Engineer: The target is a flavodoxin domain-containing protein from Eubacteriales: MIGIYFSGTGNTEYCIKKFVSVYAPGSPIISIEDNSILEAINQHQEIIFAYPIYYSNLPKIVRDFIVKNHTVWYGKRIFLLRLWDYLVGMELDLVPD

The starting design is a 93-residue minibinder: NFLKMYALATAVQLDEALPSGSAKLDDKFEDELEEFYDKMVKDLGVSDDDADDLEDLYDDVKDEFKKGDRKGKKRKAIKFLNRAMEIIRKSLQ

Predicted starting complex, target first:
């Protein structure tokens, strides 16, 4: 498993690191802004992708990353860890394709 | 299992909110903890012993939210969440 994230304030980075330390200890965690991100994703079949939600909106940098690299997601098990404020909780989704 | 991952993500979010000096430990936050507790016991299929542990810790949270100061509320909530994350970790092995 690999953890990938975008984090504007550090809260998302903290949450994915803690999540991975419990669910899949020892798995690599890398920012989507890292130059080696695509190579890292291609080496794994199971991905947890963490990012914040701002007023029910997907951040532009996250949307652009997903769309620009659309082929990298094929054939993978992808879990989305979407972070809202603490009053709404977190949303975890399994992507079907 | 997907439900266990969802419960873990919820526990992590709540745990992150607690260290913040801006986290409001009010009735709404307590309602979020109650929903999480109910999901652990009703939906995750935890053992009877683990359910008893969580019930004891959650009862302490409820009592503290009636009486306690901010430190007491925070301490009890953290203890409950840490135990819940430990139970989820065991169930994923």
């Amino acid at each position: 498993m690999i953890g990938i994230y975008f984090s504007g304030t550090g809260n998302t980075e903290y949450c994915i690191k803690k999540f991975v330390s419990v669910y899949a200890p020892g798995s690599p965690i890398i920012s989507i802004e890292d130059n080696s991100i695509l190579e890292a994703i291609n080496q794994h079949q199971e991905i947890i992708f963490a990012y914040p939600i701002y007023y029910s909106n997907l951040p532009k940098i996250v949307r652009d990353f997903i769309v620009k690299n659309h082929t990298v997601w094929y054939g993978k098990r992808i879990f989305l860890l979407r972070l809202w404020d603490y009053l709404v909780g977190m949303e975890l989704d399994l992507v079907p394709d | 299992n997907f439900l266990k991952m969802y419960a873990l993500a919820t526990a992590v979010q709540l745990d992150e909110a607690l260290p913040s000096g801006s986290a409001k430990l009010d009735d709404k936050f307590e309602d979020e903890l109650e929903e999480f507790y109910d999901k652990m016991v009703k939906d995750l299929g935890v053992s009877d012993d683990d359910a008893d542990d969580l019930e004891d810790l959650y009862d302490d949270v409820k009592d503290e939210f009636k009486k306690g100061d901010r430190k007491g509320k925070k301490r009890k909530a953290i203890k409950f969440l840490n135990r819940a994350m430990e139970i989820i970790r065991k169930s994923l092995q």

Where do the two meet?

Analyst: Binder helix 1 lies against a helical face of the target. Its M5, L8, A9 and V12 cover a hydrophobic patch around target F19, while D15 and E16 meet the more polar stretch at target N11, Y14 and K18. Binder helices 2 and 4 add flanking contacts. Every structure here is a model, and every outcome is computed from it rather than measured.

Engineer: Each variant is built on the best design so far, the reference. What does E35K in binder helix 2 do?

Analyst: Predicted affinity stays about the same. Neither glutamate nor lysine makes a lasting contact with the target, which probably explains why reversing the charge matters so little. E35 stays.

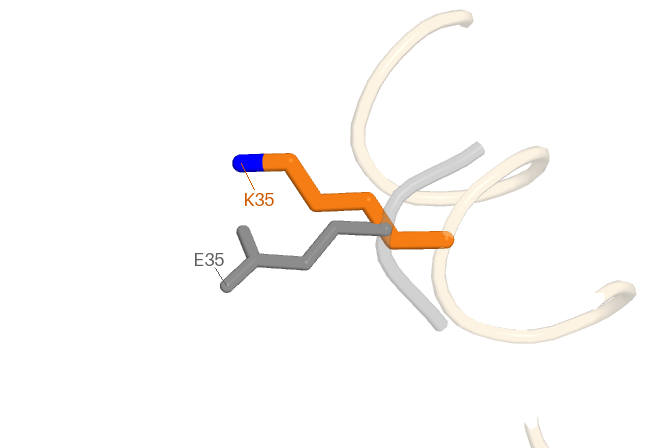
E35K, with the old side chain gray and the new one orange; target residues, blue in close-ups, are too distant to appear here. The close-ups each come from a single predicted structure, whose polar contacts are dashed; only those that persist from model to model count as bonds in the text.

Engineer: And F2H, at the start of helix 1?

Analyst: It ranks about level and is not kept. Phenylalanine rests against target L92, while histidine has no steady partner, suggesting that this hydrophobic contact is dispensable.

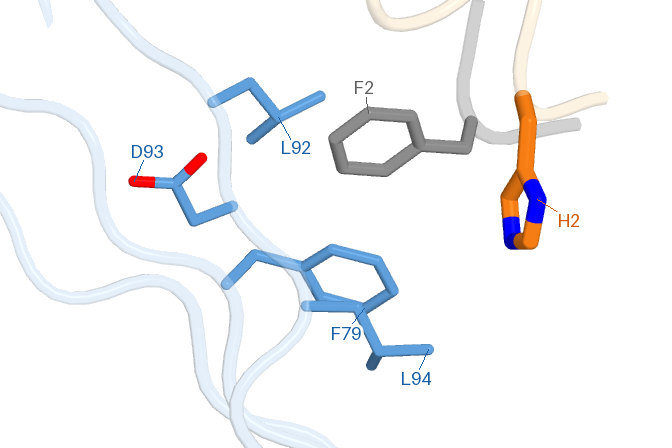
F2H with target F79, L92, D93 and L94.

Engineer: What about V12M in helix 1 with F29D in helix 2?

Analyst: Predicted affinity decreases sharply. V12 sits among target C15, K18 and F19, whereas F29 has no consistent target contact. The variant cannot be placed reliably. Methionine may crowd the valine's space, or aspartate may disturb the binder's own packing, but their effects cannot be separated.

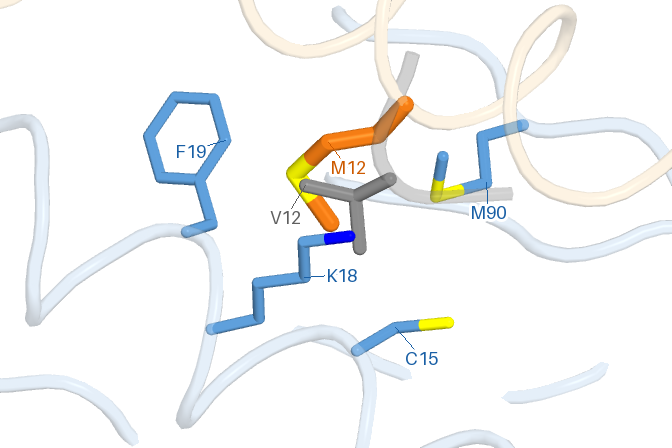
V12M with target C15, K18, F19 and M90.

Engineer: How does E16Q in helix 1 fare alongside L92M in helix 4?

Analyst: The ranking hardly moves, so neither is adopted. Glutamine keeps the glutamate's contacts with target N11, Y14 and C15 and adds a hydrogen bond to N11. Methionine lies against target Y23 as leucine does. An extra hydrogen bond need not bring a predicted gain.

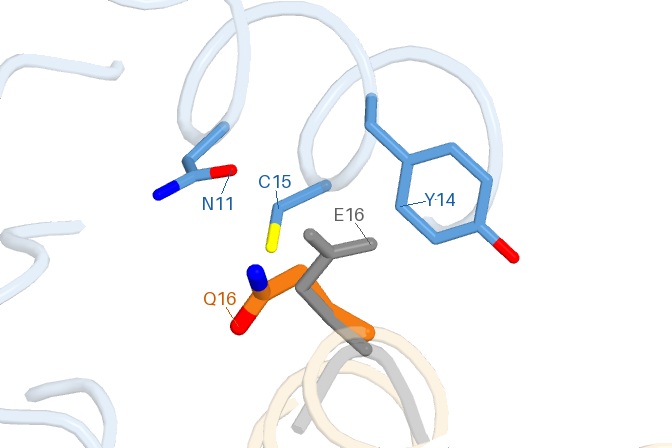
E16Q with target N11, Y14 and C15.

Engineer: Suppose helix 1 takes both M5Q and A9E.

Analyst: That brings a large predicted loss. In the reference, M5 touches target F19, Y23, F79 and L92, and A9 touches target F19 and M90. The variant has no dependable binding pose. Burying an amide and a charge in this greasy patch is probably costly, though either could be responsible.

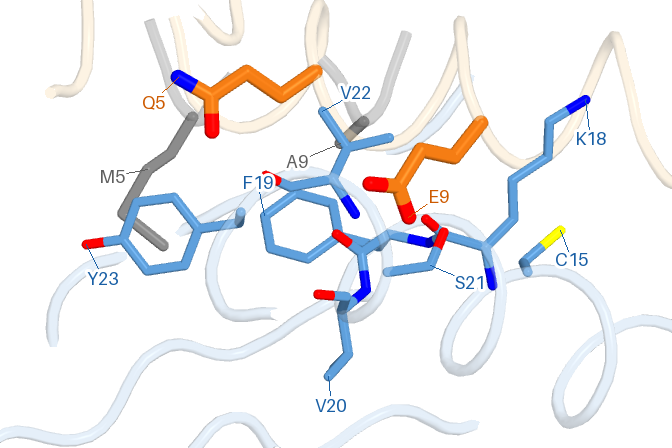
M5Q and A9E laid onto the reference pose, with target C15, K18, F19, V22 and Y23.

Engineer: What happens with L8M, in the same helix?

Analyst: The modelled interface deteriorates badly. Leucine nestles against target F19, V22 and Y23, but with methionine the binder's placement becomes uncertain. Both are hydrophobic, so leucine's branched shape seems to matter.

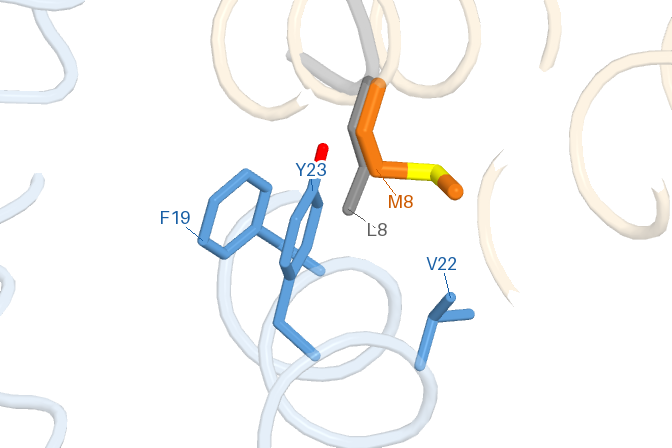
L8M with target F19, V22 and Y23.

Engineer: And L8F?

Analyst: It also ranks far lower. Leucine's contacts give way to an arrangement too uncertain to interpret. With both a flexible chain and an aromatic ring disfavored, the likely explanation is a close fit between leucine and target F19, V22 and Y23.

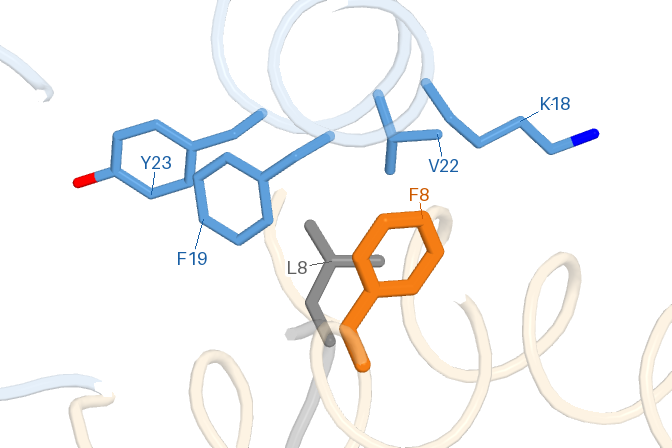
L8F with target K18, F19, V22 and Y23.

Engineer: What do M5Y and V12W do together?

Analyst: Predicted affinity decreases steeply. M5 and V12 both reach target F19 from the same helical face, and no convincing pose emerges with the aromatic pair. Their bulk may hold the helix off the target, although neither replacement is assessed alone.

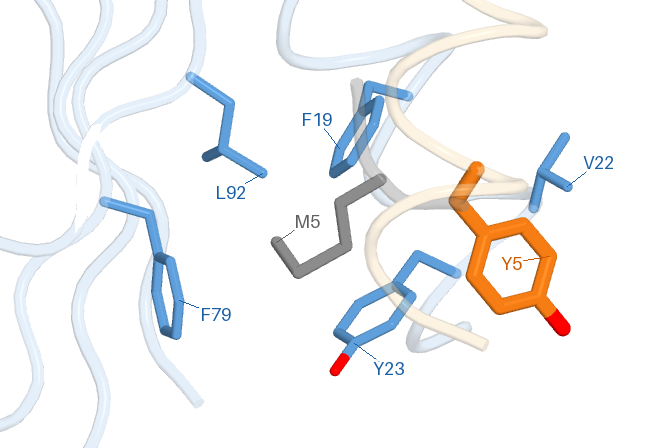
M5Y with target F19, V22, Y23, F79 and L92.

Engineer: In binder helix 4, how does L92I compare?

Analyst: It ranks lower. Leucine leans on target Y23, whereas the isoleucine variant has no trustworthy placement. Since methionine is tolerated here alongside E16Q, isoleucine's branching next to the backbone may suit the helix or the contact less well.

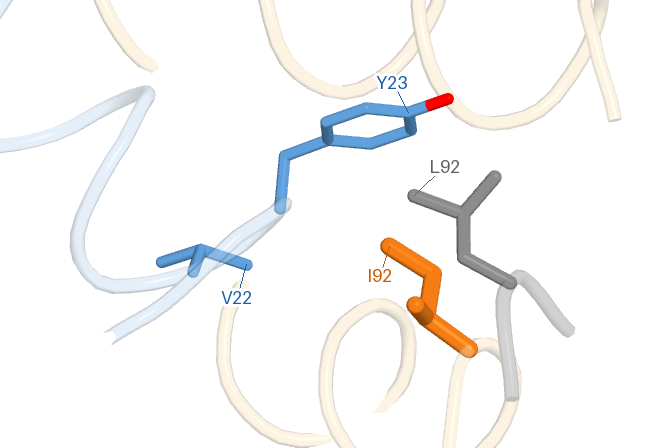
L92I with target V22 and Y23.

Engineer: What about K28S in helix 2?

Analyst: The result is a predicted loss. Lysine reaches target L87, and serine keeps no regular contact. Lysine's long hydrocarbon stem can pack against a leucine, and serine is presumably too short to do so.

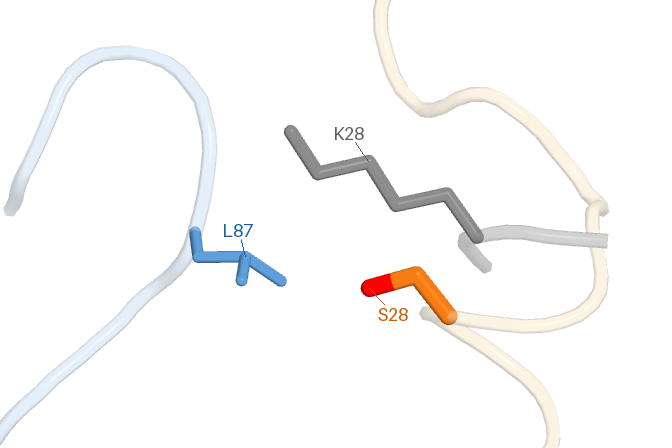
K28S with target L87.

Engineer: And M85R in helix 4?

Analyst: The modelled interface deteriorates severely. Methionine lies against target K18, so arginine would put one positive charge beside another. Repulsion is a plausible cause, but the variant's pose is too uncertain to confirm it.

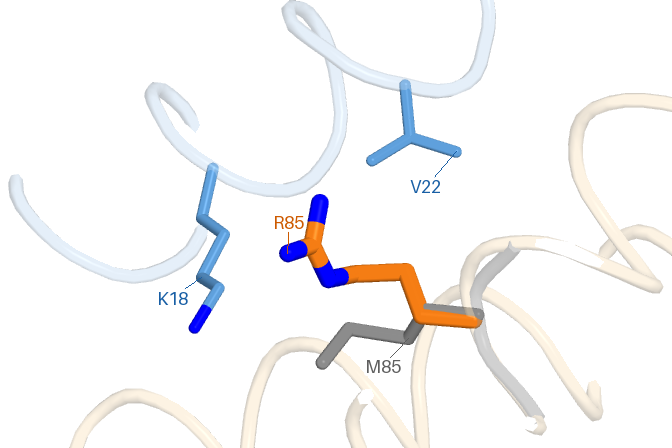
M85R laid onto the reference pose, with target K18 and V22.

Engineer: What does F29Y do in helix 2?

Analyst: Predicted affinity is essentially unchanged. Neither ring holds a steady contact with the target. Elsewhere, binder Q13 gains a hydrogen bond to the backbone of target V88, without evident benefit. F29 stays.

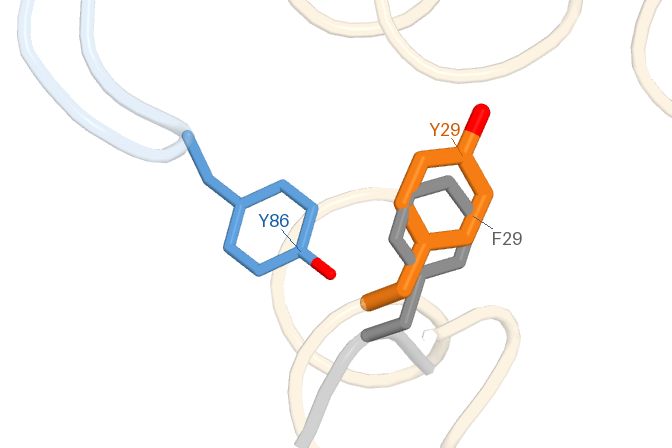
F29Y with target Y86.

Engineer: How about R89Q in helix 4?

Analyst: There is no clear predicted gain or loss. Glutamine preserves arginine's packing against target V22 and adds a hydrogen bond to that residue's backbone, so the positive charge appears unnecessary. The starting design remains the reference.

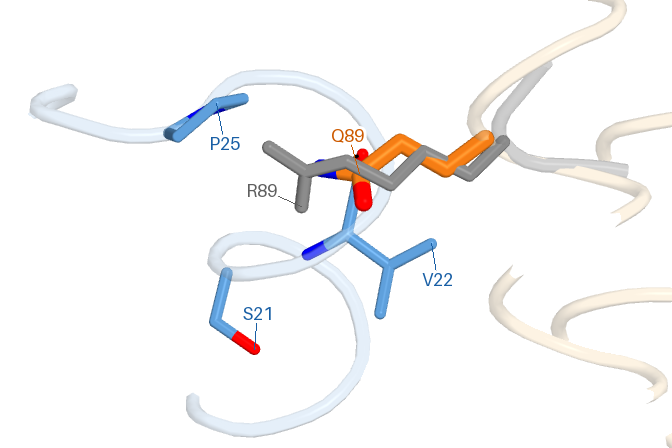
R89Q with target S21, V22 and P25.

Engineer: What comes of pairing F2S with E16N in helix 1?

Analyst: Predicted affinity increases, and this variant becomes the reference. Serine gives up the contact with target L92, asparagine retains those with target N11, Y14 and C15, and binder A9 loses touch with target F19. These contacts do not explain the gain. A shorter, neutral side chain may suit position 16, but the credit belongs to the pair.

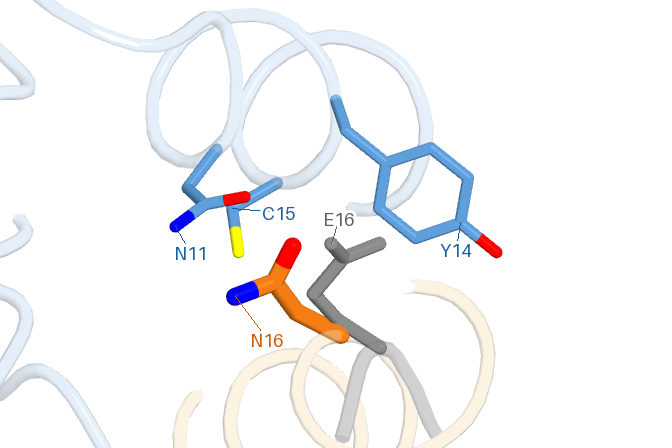
E16N with target N11, Y14 and C15.

Engineer: How does E35K behave on this reference?

Analyst: Once again it ranks about the same. Position 35 still has no stable target partner with either charge, and glutamate is retained.

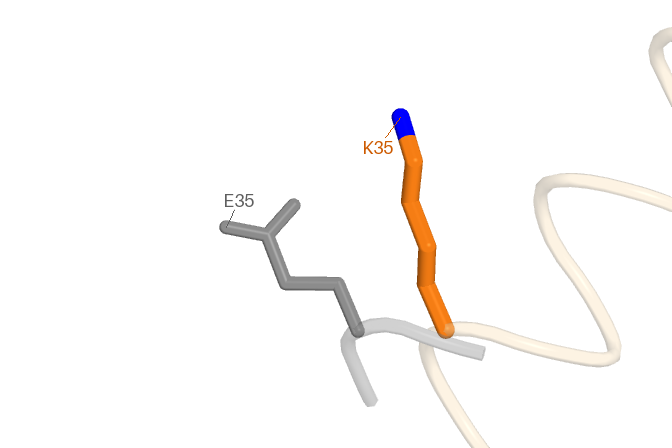
E35K, with no target residue near enough to draw.

Engineer: What about P19V, at the far end of helix 1?

Analyst: It gives a large predicted gain and is carried forward. Proline only grazes target Y14, whereas valine packs against it. The binder shifts, and its A17 and F29 lose contact with target Y86. Valine may cover the Y14 ring better, and it restores a backbone NH that could steady the helix.

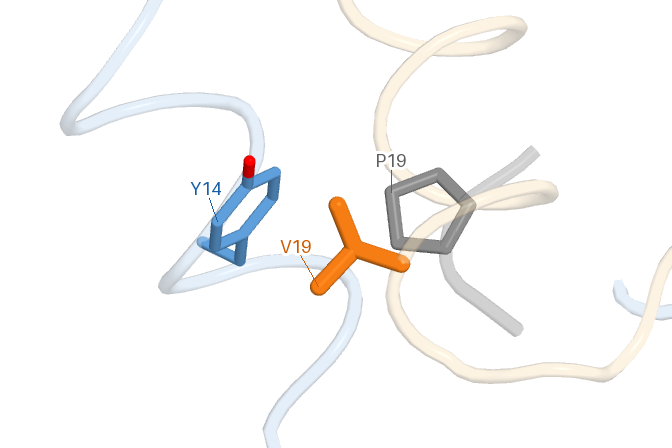
P19V with target Y14.

Engineer: And L92E in binder helix 4?

Analyst: Predicted affinity decreases, so leucine stays. Glutamate still meets target Y23, though the pose shifts. A carboxylate is probably a poorer partner for that aromatic ring than a nonpolar side chain.

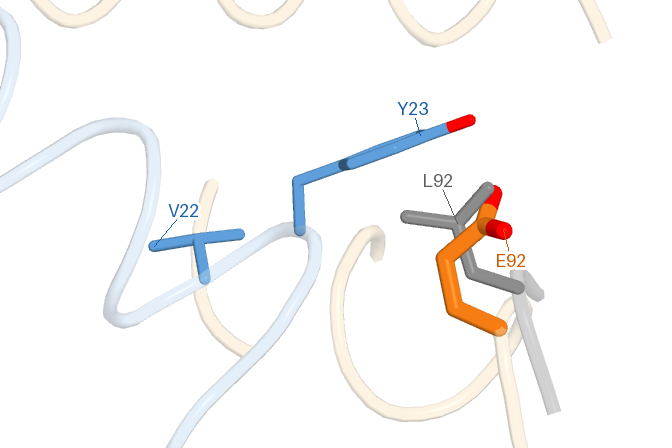
L92E with target V22 and Y23.

Engineer: What does Y6N do in helix 1?

Analyst: The modelled interface improves, making this the reference. Tyrosine rests on target L94, while asparagine merely brushes target F79. The binder repositions, and its A17 regains contact with target Y86. Removing the large ring may let the helix settle better along its length.

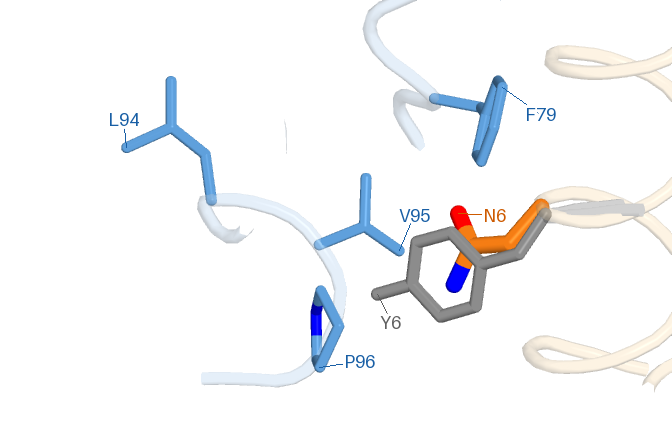
Y6N with target F79, L94, V95 and P96.

Engineer: How do A9N in helix 1 and R89M in helix 4 fare together?

Analyst: They rank far lower and are not kept. Position 9 trades target F79 for L81, while position 89 stays on target V22. Binder D15 loses its salt bridge to target K18, and binder M85 loses contact with target V22. A larger, polar residue at position 9 may displace the helix, consistent with the variant containing A9E, but neither variant isolates that position.

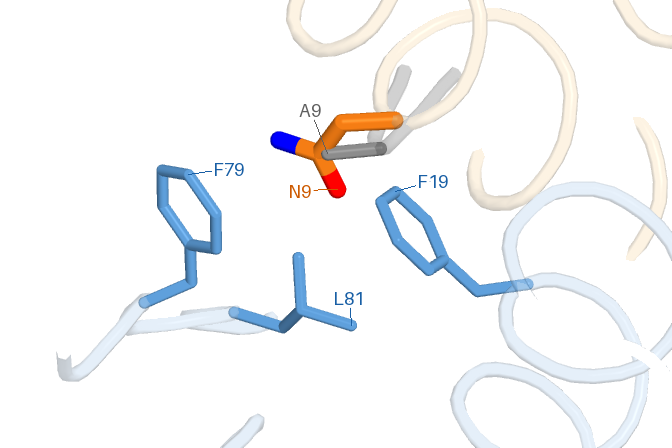
A9N with target F19, F79 and L81.

Engineer: Which design is best overall?

Analyst: The one carrying F2S, Y6N, E16N and P19V, which ranks far higher than the start and has a confidently predicted interface: NSLKMNALATAVQLDNALVSGSAKLDDKFEDELEEFYDKMVKDLGVSDDDADDLEDLYDDVKDEFKKGDRKGKKRKAIKFLNRAMEIIRKSLQ

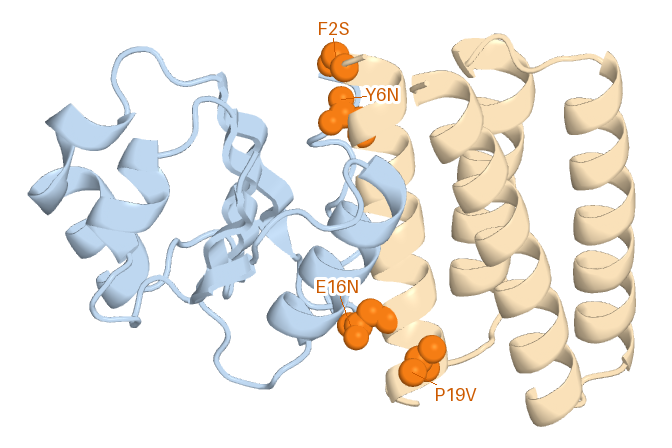
The final complex, with the target pale blue, the binder pale orange and the side chains that differ from the start as orange spheres.

Engineer: So what does this target want from a binder?

Analyst: The predictions favor a closely fitting hydrophobic face on helix 1. Binder M5, L8 and V12 surround target F19, and the small A9 meets target F79. Leucine is preferred at position 8, while the evidence for 5, 9 and 12 comes only from paired replacements.

Farther along, the favored design turns polar. Binder D15 forms a hydrogen bond with target Y14 and a salt bridge with target K18, and binder Q13 bonds to the backbone of target R82 and W84. Binder N16, favored together with S2, sits against target N11, Y14 and C15. Valine is preferred to proline at position 19, beside target Y14, and asparagine to tyrosine at position 6.

On the flanks, binder A17, A23, K24 and F29 gather around target Y86, and lysine is favored over serine at position 28. Helix 4 does well with methionine at 85 against target K18 and V22, arginine or glutamine at 89, and leucine at 92 against target Y23, where methionine also seems tolerated.

The predictions argue against added bulk or polarity on the central hydrophobic face, arginine at position 85, and isoleucine or glutamate at position 92.